The surface that the binder covers is a long, largely hydrophobic stretch of helices and connecting loops, rich in leucine, isoleucine, methionine and phenylalanine and dotted with charged side chains. It belongs to a bacterial type II restriction endonuclease EcoO109IR domain-containing protein, and the sequence used here may be only one domain of it. The binder is a 90-residue minibinder with three helices. All structures and effects on binding described here are computed, and it would take experiments to confirm them.

Target sequence: MNTSFGTQSQNMIVALGLASGSLIKGMDVEFIDKIDGRKKWCQLKAGPNTINSEDVAPLIQKFNAVANLARTNVIDLNNSDLVLGVLYAEEVQLSQHYKIINETYPVLVGQDLWHRLTGFELFYPKLIVSLNQMIFDLETETLLLDGATKLAKEIEESGLLS

Starting binder, the first running best: MKYKELLEELKRFVKKKEKKYSKNADPNTEEGLVKLFVLYILNPGVKRIIRHLSKLIEEGEPTVESLLKVFNDFEEFEDIPKEFSKISKS

Computed backbone of the complex, before any changes:
């Protein structure tokens, strides 16, 4: 996960017990899929356009490495247990890069991903509504979203740095 | 100086949201888990800003280092809503 929002989302998924941090290099989390009962090894991405063409082969190689490790250790693991999770998207929004990956390893997105993580079918739409409300509250009830700009202006006007 | 006003505003915001989202939130229910997730995705950044801003105010004469620390905290936090807005629009 390469963004502040994505990193914080992953940290909270782990902190709330929906997944565990993965011991396997290249995987972000491991979780028990609440729909099919199988353990998943998961790479996480925040949104539908967070990878480029250069990311595709390395992502697939990381999944291939896990599949090879499972085979060497005689672990009950199918390729369909190696998943790419896209936290905040609808399936129709996914770039072609995700569609290429999905030919080999499942790409789980939005409502389906969160249903599998939480066991609650409507978790994702309710989460999106609640996040939008919290962002609205931040914009209207506090100076938090422009705090860096205001602090920089206060420093400039004070002359502290000159 | 407006640092104290900003600090008090942030403290009130955090207290209000913790009360709204953590009161009776049961992580074994859909509603409770949503509330906890929303609270925990945003709240740690705000609490870090409050902590460093409080220390800045205690110093009386802020240093370049202490000001840059608070500035960087604000910039890191501002990325969270910006990233979400980009994702929800696409």
């Amino acid at each position: 996960m390469n963004t502040s929002f994505g990193t914080q989302s992953q940290n909270m998924i782990v902190a709330l017990g929906l997944a565990s941090g993965s011991l396997i290099k290249g995987m972000d989390v491991e979780f028990i899929d609440k729909i099919d009962g199988r353990k998943k090894w998961c790479q996480l991405k925040a949104g539908p356009n967070t990878i480029n063409s250069e990311d595709v082969a390395p992502l697939i190689q990381k999944f291939n490495a896990v599949a090879n490790l499972a085979r060497t250790n005689v672990i009950d693991l199918n390729n369909s247990d190696l998943v790419l999770g896209v936290l905040y998207a609808e399936e129709v929004q996914l770039s072609q890069h995700y569609k290429i990956i999905n030919e080999t390893y499942p790409v789980l997105v939005g409502q389906d991903l969160w249903h599998r993580l939480t066991g609650f079918e409507l978790f994702y739409p309710k989460l999106i509504v609640s996040l939008n409300q919290m962002i609205f509250d931040l914009e209207t009830e506090t100076l938090l979203l422009d705090g860096a700009t205001k602090l920089a202006k206060e420093i400039e006007e004070s002359g502290l740095l000159s | 100086m407006k640092y104290k006003e900003l600090l008090e505003e942030l403290k009130r915001f955090v207290k209000k949201k913790e009360k709204k989202y953590s009161k009776n939130a049961d992580p074994n229910t859909e509603e409770g888990l949503v509330k906890l997730f929303v609270l925990y995705i945003l709240n740690p950044g705000v609490k870090r800003i409050i902590r460093h801003l409080s220390k800045l105010i205690e110093e009386g004469e802020p240093t370049v280092e202490s000001l840059l620390k608070v500035f960087n905290d604000f910039e890191e936090f501002e990325d969270i809503p910006k990233e979400f807005s980009k994702i929800s629009k696409s």

Trial 1, p.Leu6Phe/p.Glu9Lys/p.Pro62Ala/p.Leu67Val, underperforms the starting design in silico and is set aside. Binder residue 6 moves from target Leu143 to Leu144 and Gly147, while Lys9 gives up the glutamate's hydrogen bond to the target's Leu143 backbone. Binder Val67 adds target Leu151, and Ala62 only grazes target Leu161. The whole pose shifts too, so no single edit can be blamed.

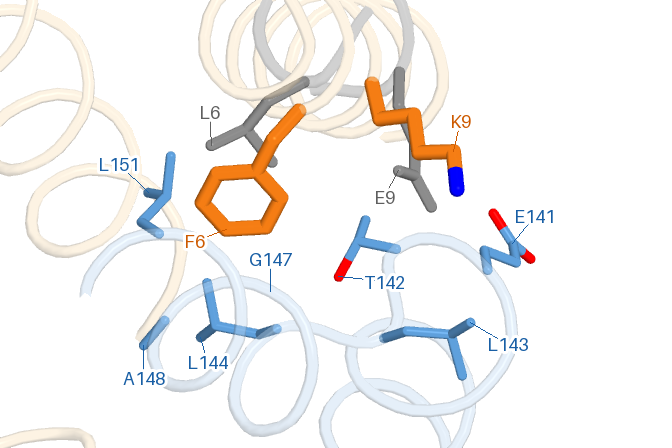
Edits p.Leu6Phe/p.Glu9Lys near target Thr142, Leu143, Leu144 and Gly147, with old side chains gray, new ones orange and target residues blue. Dashes in these pictures mark polar contacts in a single prediction; only those that persist from model to model count as bonds in the text.

In trial 2, p.Leu33Ala is computed to be unfavorable. The binder's leucine lies against target Leu16, Leu18, Thr118, Phe120 and Phe123, whereas alanine reaches only Phe123. Since this edit stands alone, the likely reason is that a methyl group leaves most of this nonpolar patch uncovered. Leucine stays.

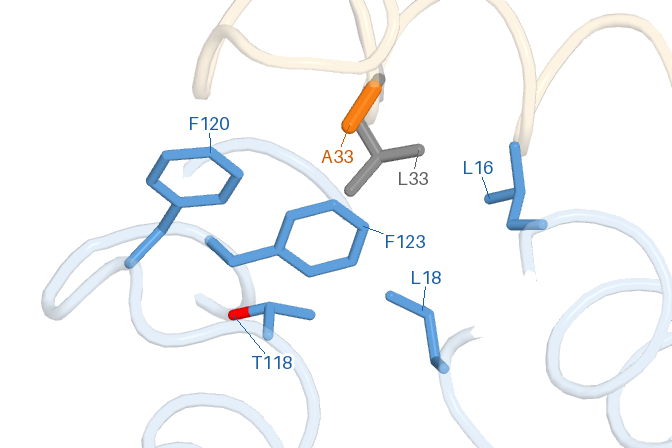
Edit p.Leu33Ala among target Leu16, Leu18, Thr118, Phe120 and Phe123.

Trial 3 combines p.Phe13Leu/p.Glu30Lys/p.Val34Ile/p.Leu67Trp, which is expected to hurt greatly and is dropped. The variant cannot be placed reliably on the target, so only the old contacts offer clues. Binder Glu30 forms a salt bridge with target Lys126 and hydrogen bonds to the backbone of Leu122 and Phe123. Lysine cannot accept such bonds and would bring like charges together, though the other edits may also contribute.

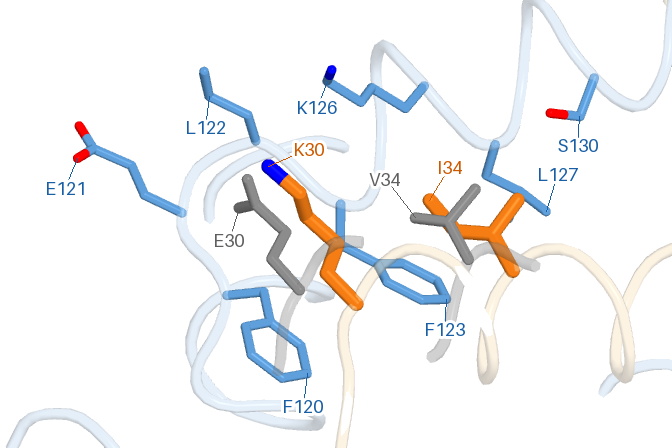
Edits p.Glu30Lys/p.Val34Ile with target Leu122, Phe123 and Lys126.

With p.Pro44Gly, trial 4 outperforms the running best in silico and replaces it. Either residue merely brushes target Gln8, so direct contact does not explain the gain. Elsewhere, binder Glu31 gains a salt bridge with target Lys126 and binder Ile41 meets target Leu131, while binder Lys17 and Tyr21 leave target Met134. Removing a proline from the second helix plausibly lets it settle differently.

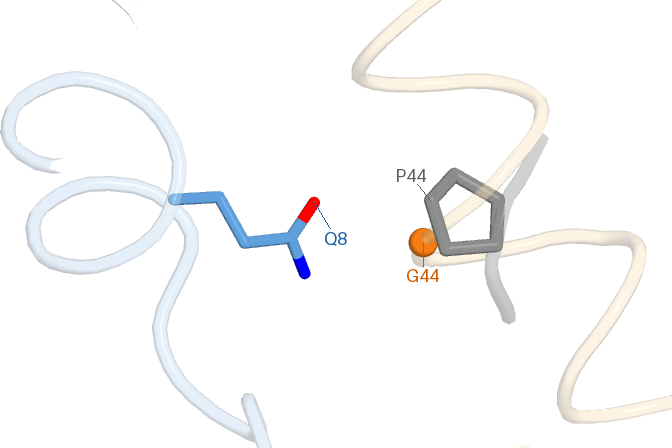
Edit p.Pro44Gly beside target Gln8.

Trial 5, p.Tyr3Leu/p.Phe37Ala/p.Val64Pro/p.Pro81Tyr, is computed to be favorable, and all four edits are carried forward. Binder Tyr81 keeps the contact with target Ile135 and adds packing and a hydrogen bond to Glu139. Binder Pro64 touches target Leu160 as valine does. In contrast, binder Leu3 loses a hydrogen bond to target Glu154, and Ala37 retains only target Met12 from a cluster including Trp114 and Phe123. The gain at position 81 may outweigh these losses, but no edit is isolated.

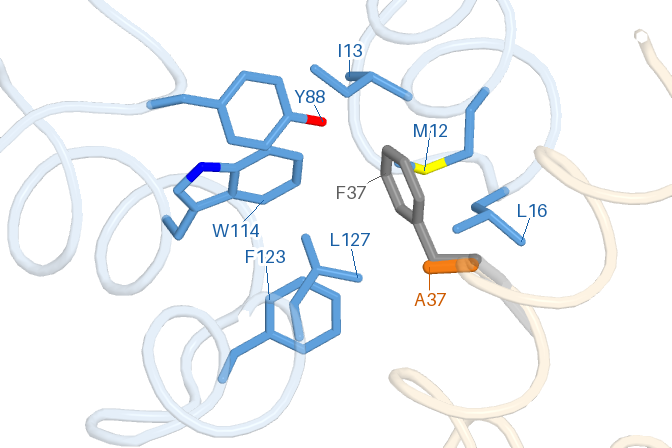
Edit p.Phe37Ala with target Met12, Ile13, Trp114, Phe123 and Leu127.

Trial 6 introduces p.Glu30Pro/p.Ile41Leu/p.Phe71Tyr/p.Ser90Tyr and probably underperforms in silico, leaving the running best in place. Binder Pro30 lacks the glutamate's salt bridge and hydrogen bonds. Binder Leu41 packs much as isoleucine does but loses a backbone hydrogen bond to target Gln8. Binder Tyr71 adds target Ala148, and Tyr90 finds no lasting partner. The missing polar bonds are a reasonable suspect.

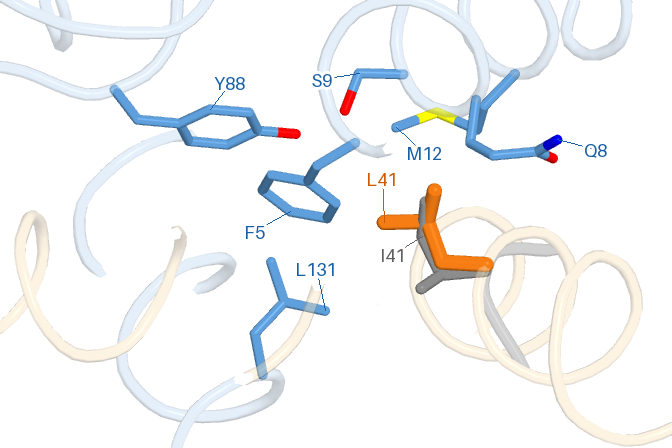
Edit p.Ile41Leu near target Phe5, Gln8, Met12 and Leu131.

The pair in trial 7, p.Glu9Ile/p.Leu42Ala, is expected to hurt and is not kept. Binder Ile9 rests against target Leu143 but no longer hydrogen bonds to its backbone, and binder Tyr81 loses its packing against target Glu139. Binder Ala42 still meets target Met134, although so small a side chain presumably buries less of it.

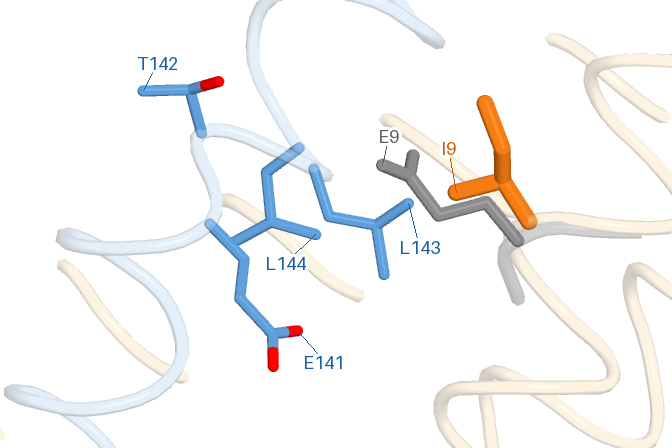
Edit p.Glu9Ile alongside target Glu141, Thr142, Leu143 and Leu144.

In trial 8, p.Phe77Arg/p.Ile80Phe is computed to be unfavorable, and neither edit is retained. Binder Phe77 covers target Leu138 and Leu144, while arginine makes no stable contact, as might be expected of a charged group offered a leucine surface. Binder Phe80 adds target Ile135 to Phe5, but farther away binder Glu30 loses its hold on target Phe123.

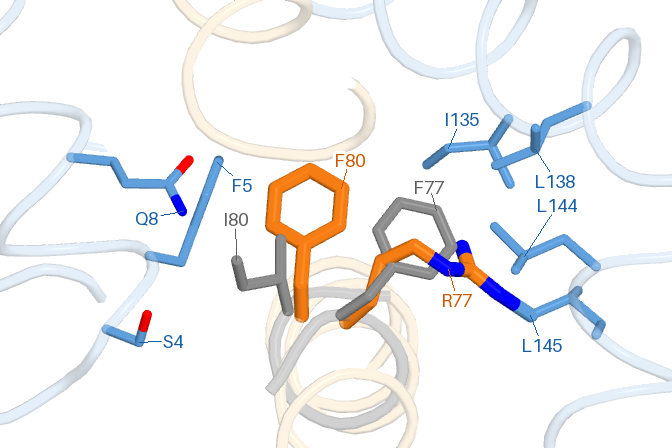
Edits p.Phe77Arg/p.Ile80Phe with target Phe5, Ile135, Leu138 and Leu144.

Trial 9, p.Lys16Arg/p.Thr29Ile/p.Ala37Val/p.Ser88Val, underperforms in silico by a wide margin and is discarded. No dependable model of the complex emerges, so contacts cannot explain the result. Valine cannot reproduce the hydrogen bond from binder Ser88 to target Asn132, and its branching is generally unfavorable in helices, where both new valines sit, but these are only possibilities.

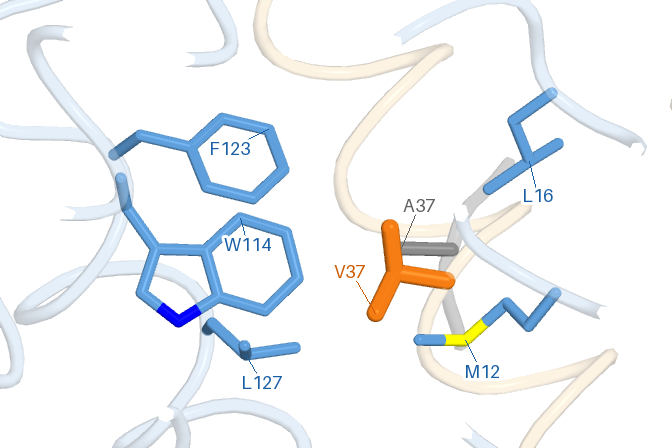
Edit p.Ala37Val with target Met12, Leu16, Trp114, Phe123 and Leu127.

For trial 10, p.Glu9Ile/p.Lys16Arg/p.Tyr81Phe/p.Phe84Leu is computed to be roughly neutral, and the running best stands. Binder Arg16 preserves the salt bridge with target Glu141. Binder Ile9 and Phe81 forgo hydrogen bonds, though Phe81 adds target Leu145. Binder Leu84 covers less than phenylalanine but holds target Phe5 and Leu131. Keeping the charge pair and the central nonpolar contacts may be enough.

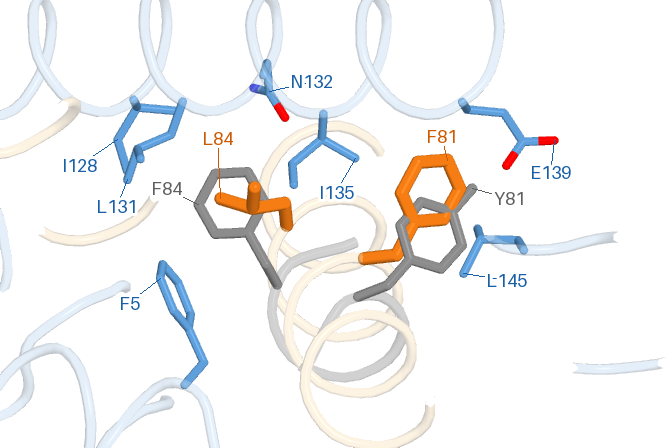
Edits p.Tyr81Phe/p.Phe84Leu near target Phe5, Leu131, Ile135, Glu139 and Leu145.

Trial 11 brings p.Glu9Lys/p.Pro64Tyr, which is expected to help and yields the new running best. Direct contacts do not explain why: binder Lys9 loses the hydrogen bond to target Leu143 and only skims Glu141 and Thr142, while binder Tyr64 has no persistent partner. Nearby, binder Pro62 takes up target Leu160 and binder Leu67 moves to target Leu161. That rearrangement may matter, as may a positive charge near an acidic surface, but p.Glu9Lys also belongs to the unfavorable set in trial 1.

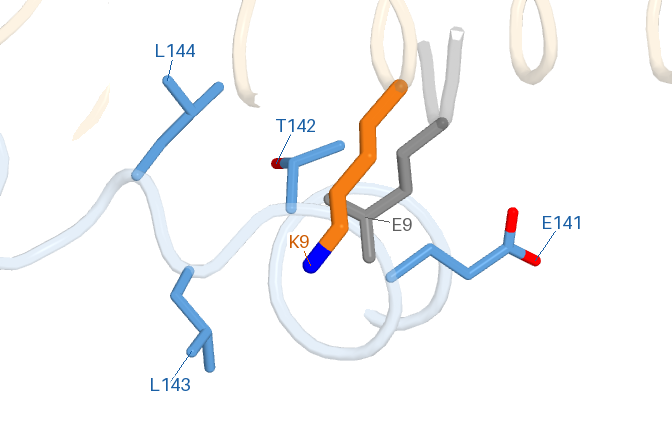
Edit p.Glu9Lys beside target Glu141, Thr142 and Leu143.

In trial 12, p.Lys16Arg/p.Ile80Phe underperforms in silico and is left behind. Both positions keep their partners, yet binder Ile41 loses target Phe5, binder Leu67 loses target Leu161, and binder Phe77 loses target Glu139. Since p.Ile80Phe also features in trial 8, the larger ring may disturb neighboring packing, although it is not tested alone.

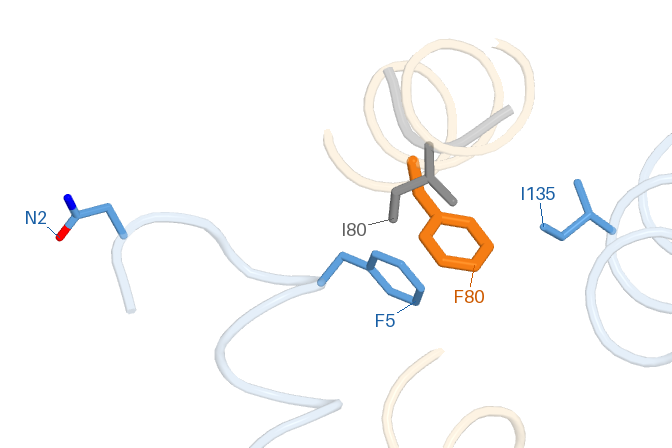
Edit p.Ile80Phe with target Asn2, Phe5 and Ile135.

Trial 13, p.Lys17His/p.Ala37Phe/p.Ile41Trp/p.Tyr81Leu, is computed to be unfavorable and is not adopted. The binder's restored Phe37 again reaches target Trp114, Phe123 and Leu127, but Trp41 trades target Gln8, Met12 and Leu131 for Met134 and Leu138. Binder His17 lacks the salt bridge to target Asp137, and Leu81 keeps only target Ile135. Two large rings a helical turn apart may crowd the interface, or the other losses may simply dominate.

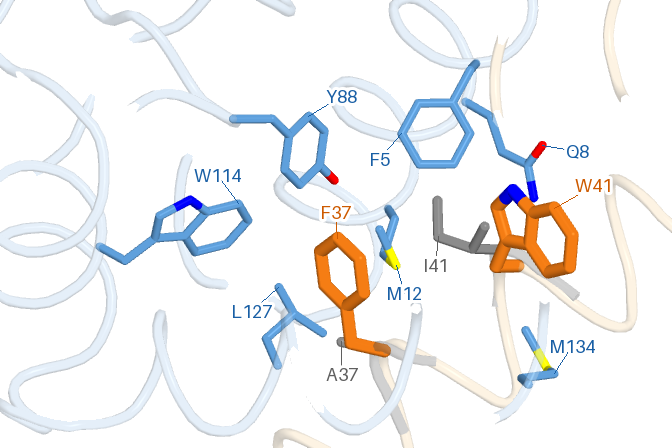
Edits p.Ala37Phe/p.Ile41Trp among target Phe5, Met12, Trp114, Leu127 and Met134.

The edits of trial 14, p.Lys17Met/p.Pro27His/p.Glu31Ile/p.Ser88Ala, are expected to hurt severely, and none is kept. Binder Met17 and Ile31 cannot form the salt bridges to target Asp137 and Lys126, respectively, and binder Leu6 slips off target Thr142 and Leu144. A new hydrogen bond from binder His27 to the target's Leu16 backbone apparently does not compensate. Binder position 88 stays marginal.

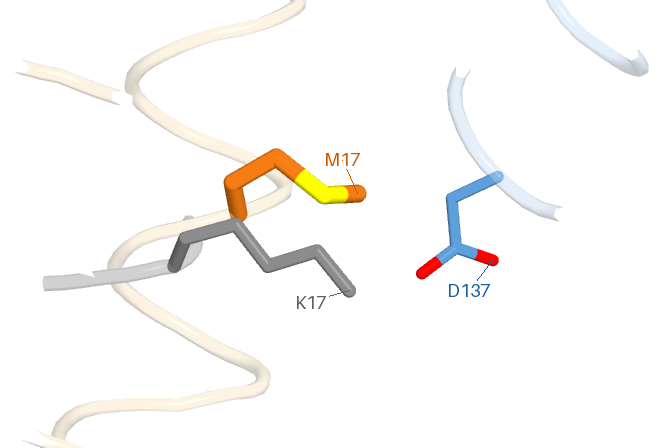
Edit p.Lys17Met next to target Asp137.

Trial 15 makes p.Val34Phe/p.Phe74Tyr/p.Phe84Tyr/p.Ser90His and heavily underperforms the running best in silico, so it is dropped. Binder Tyr74 loses target Leu151. Binder Tyr84 gains a hydrogen bond to target Gln8 but leaves Tyr88, Asn132 and Ile135, while binder His90 stays peripheral. Binder Phe34 adds target Leu127, yet neighboring Glu30 loses its bonds to the target backbone. Hydroxyls in nonpolar sites and extra bulk at position 34 are both plausible causes.

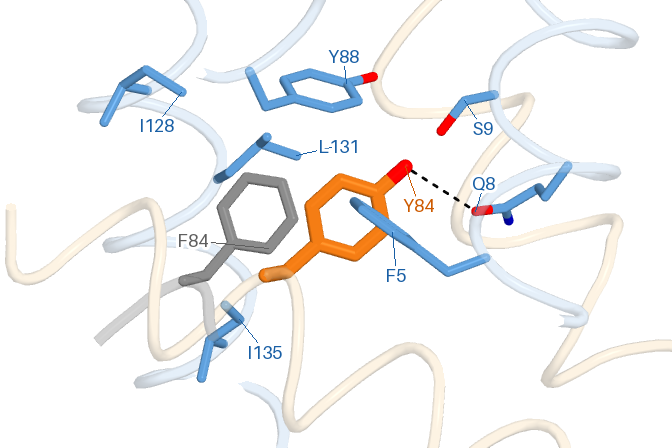
Edit p.Phe84Tyr near target Phe5, Gln8, Tyr88, Leu131 and Ile135.

In trial 16, p.Glu76Gln/p.Asp79Phe/p.Phe84His/p.Ile87Pro is computed to be strongly unfavorable and is set aside. Binder His84 keeps only target Asn132, and binder Pro87 abandons target Tyr88 and Ile128. Binder Phe79 picks up target Phe5, while Gln76 hardly engages. A more polar ring and a helix-breaking proline probably undo the packing at the end of the third helix.

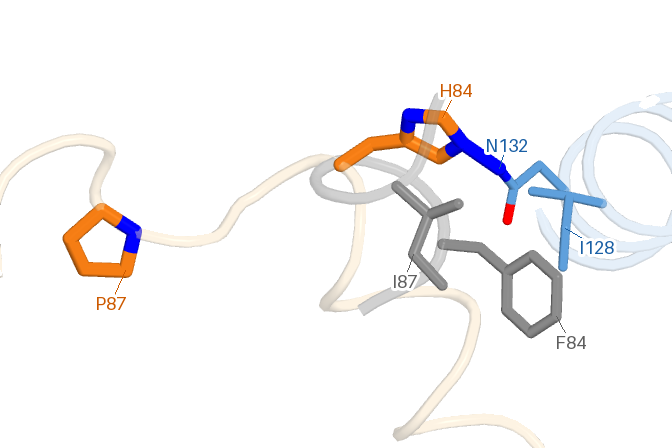
Edits p.Phe84His/p.Ile87Pro with target Ile128 and Asn132, the old binder superimposed on the new pose.

The overall best is the design from trial 11, which far outperforms the start in silico. Relative to the start it carries p.Tyr3Leu/p.Glu9Lys/p.Phe37Ala/p.Pro44Gly/p.Val64Tyr/p.Pro81Tyr, and its interface is predicted with confidence.

Final binder: MKLKELLEKLKRFVKKKEKKYSKNADPNTEEGLVKLAVLYILNGGVKRIIRHLSKLIEEGEPTYESLLKVFNDFEEFEDIYKEFSKISKS

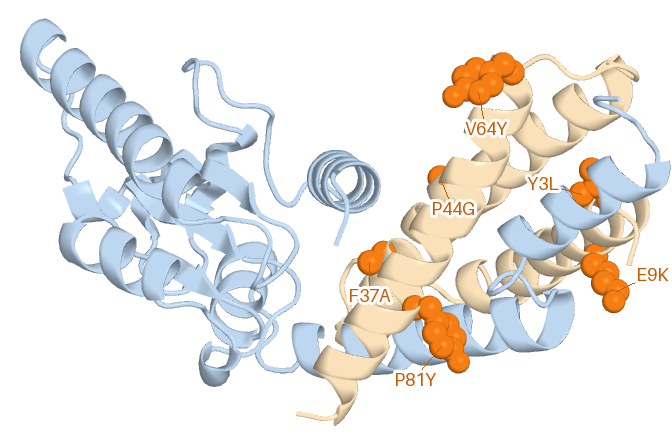
The whole final complex, with the target pale blue, the binder pale orange and side chains that differ from the start as orange spheres.

Against this target, the predictions favor broad nonpolar coverage supported by matched charges. The clearest case is binder Leu33, whose reach to target Leu16, Phe120 and Phe123 alanine cannot match. Evidence from grouped edits favors moderate aliphatic side chains at binder positions 34, 41, 80 and 87, and phenylalanines at 74 and 77 against the region around target Leu144. Binder position 84 suits phenylalanine, or perhaps leucine, against target Phe5 and Leu131, and position 81 suits an aromatic ring over target Ile135 and Glu139.

The favored charges are binder Glu30 and Glu31 facing target Lys126, with Glu30 also bonding to the target backbone, binder Lys17 facing target Asp137, and lysine or arginine at binder position 16 facing target Glu141. Glycine is preferred to proline at binder position 44, and alanine is tolerated at 37. The predictions discourage removing those salt bridges, putting polar groups into the hydrophobic face of the third helix, and adding bulk whose new contacts come at the cost of established ones.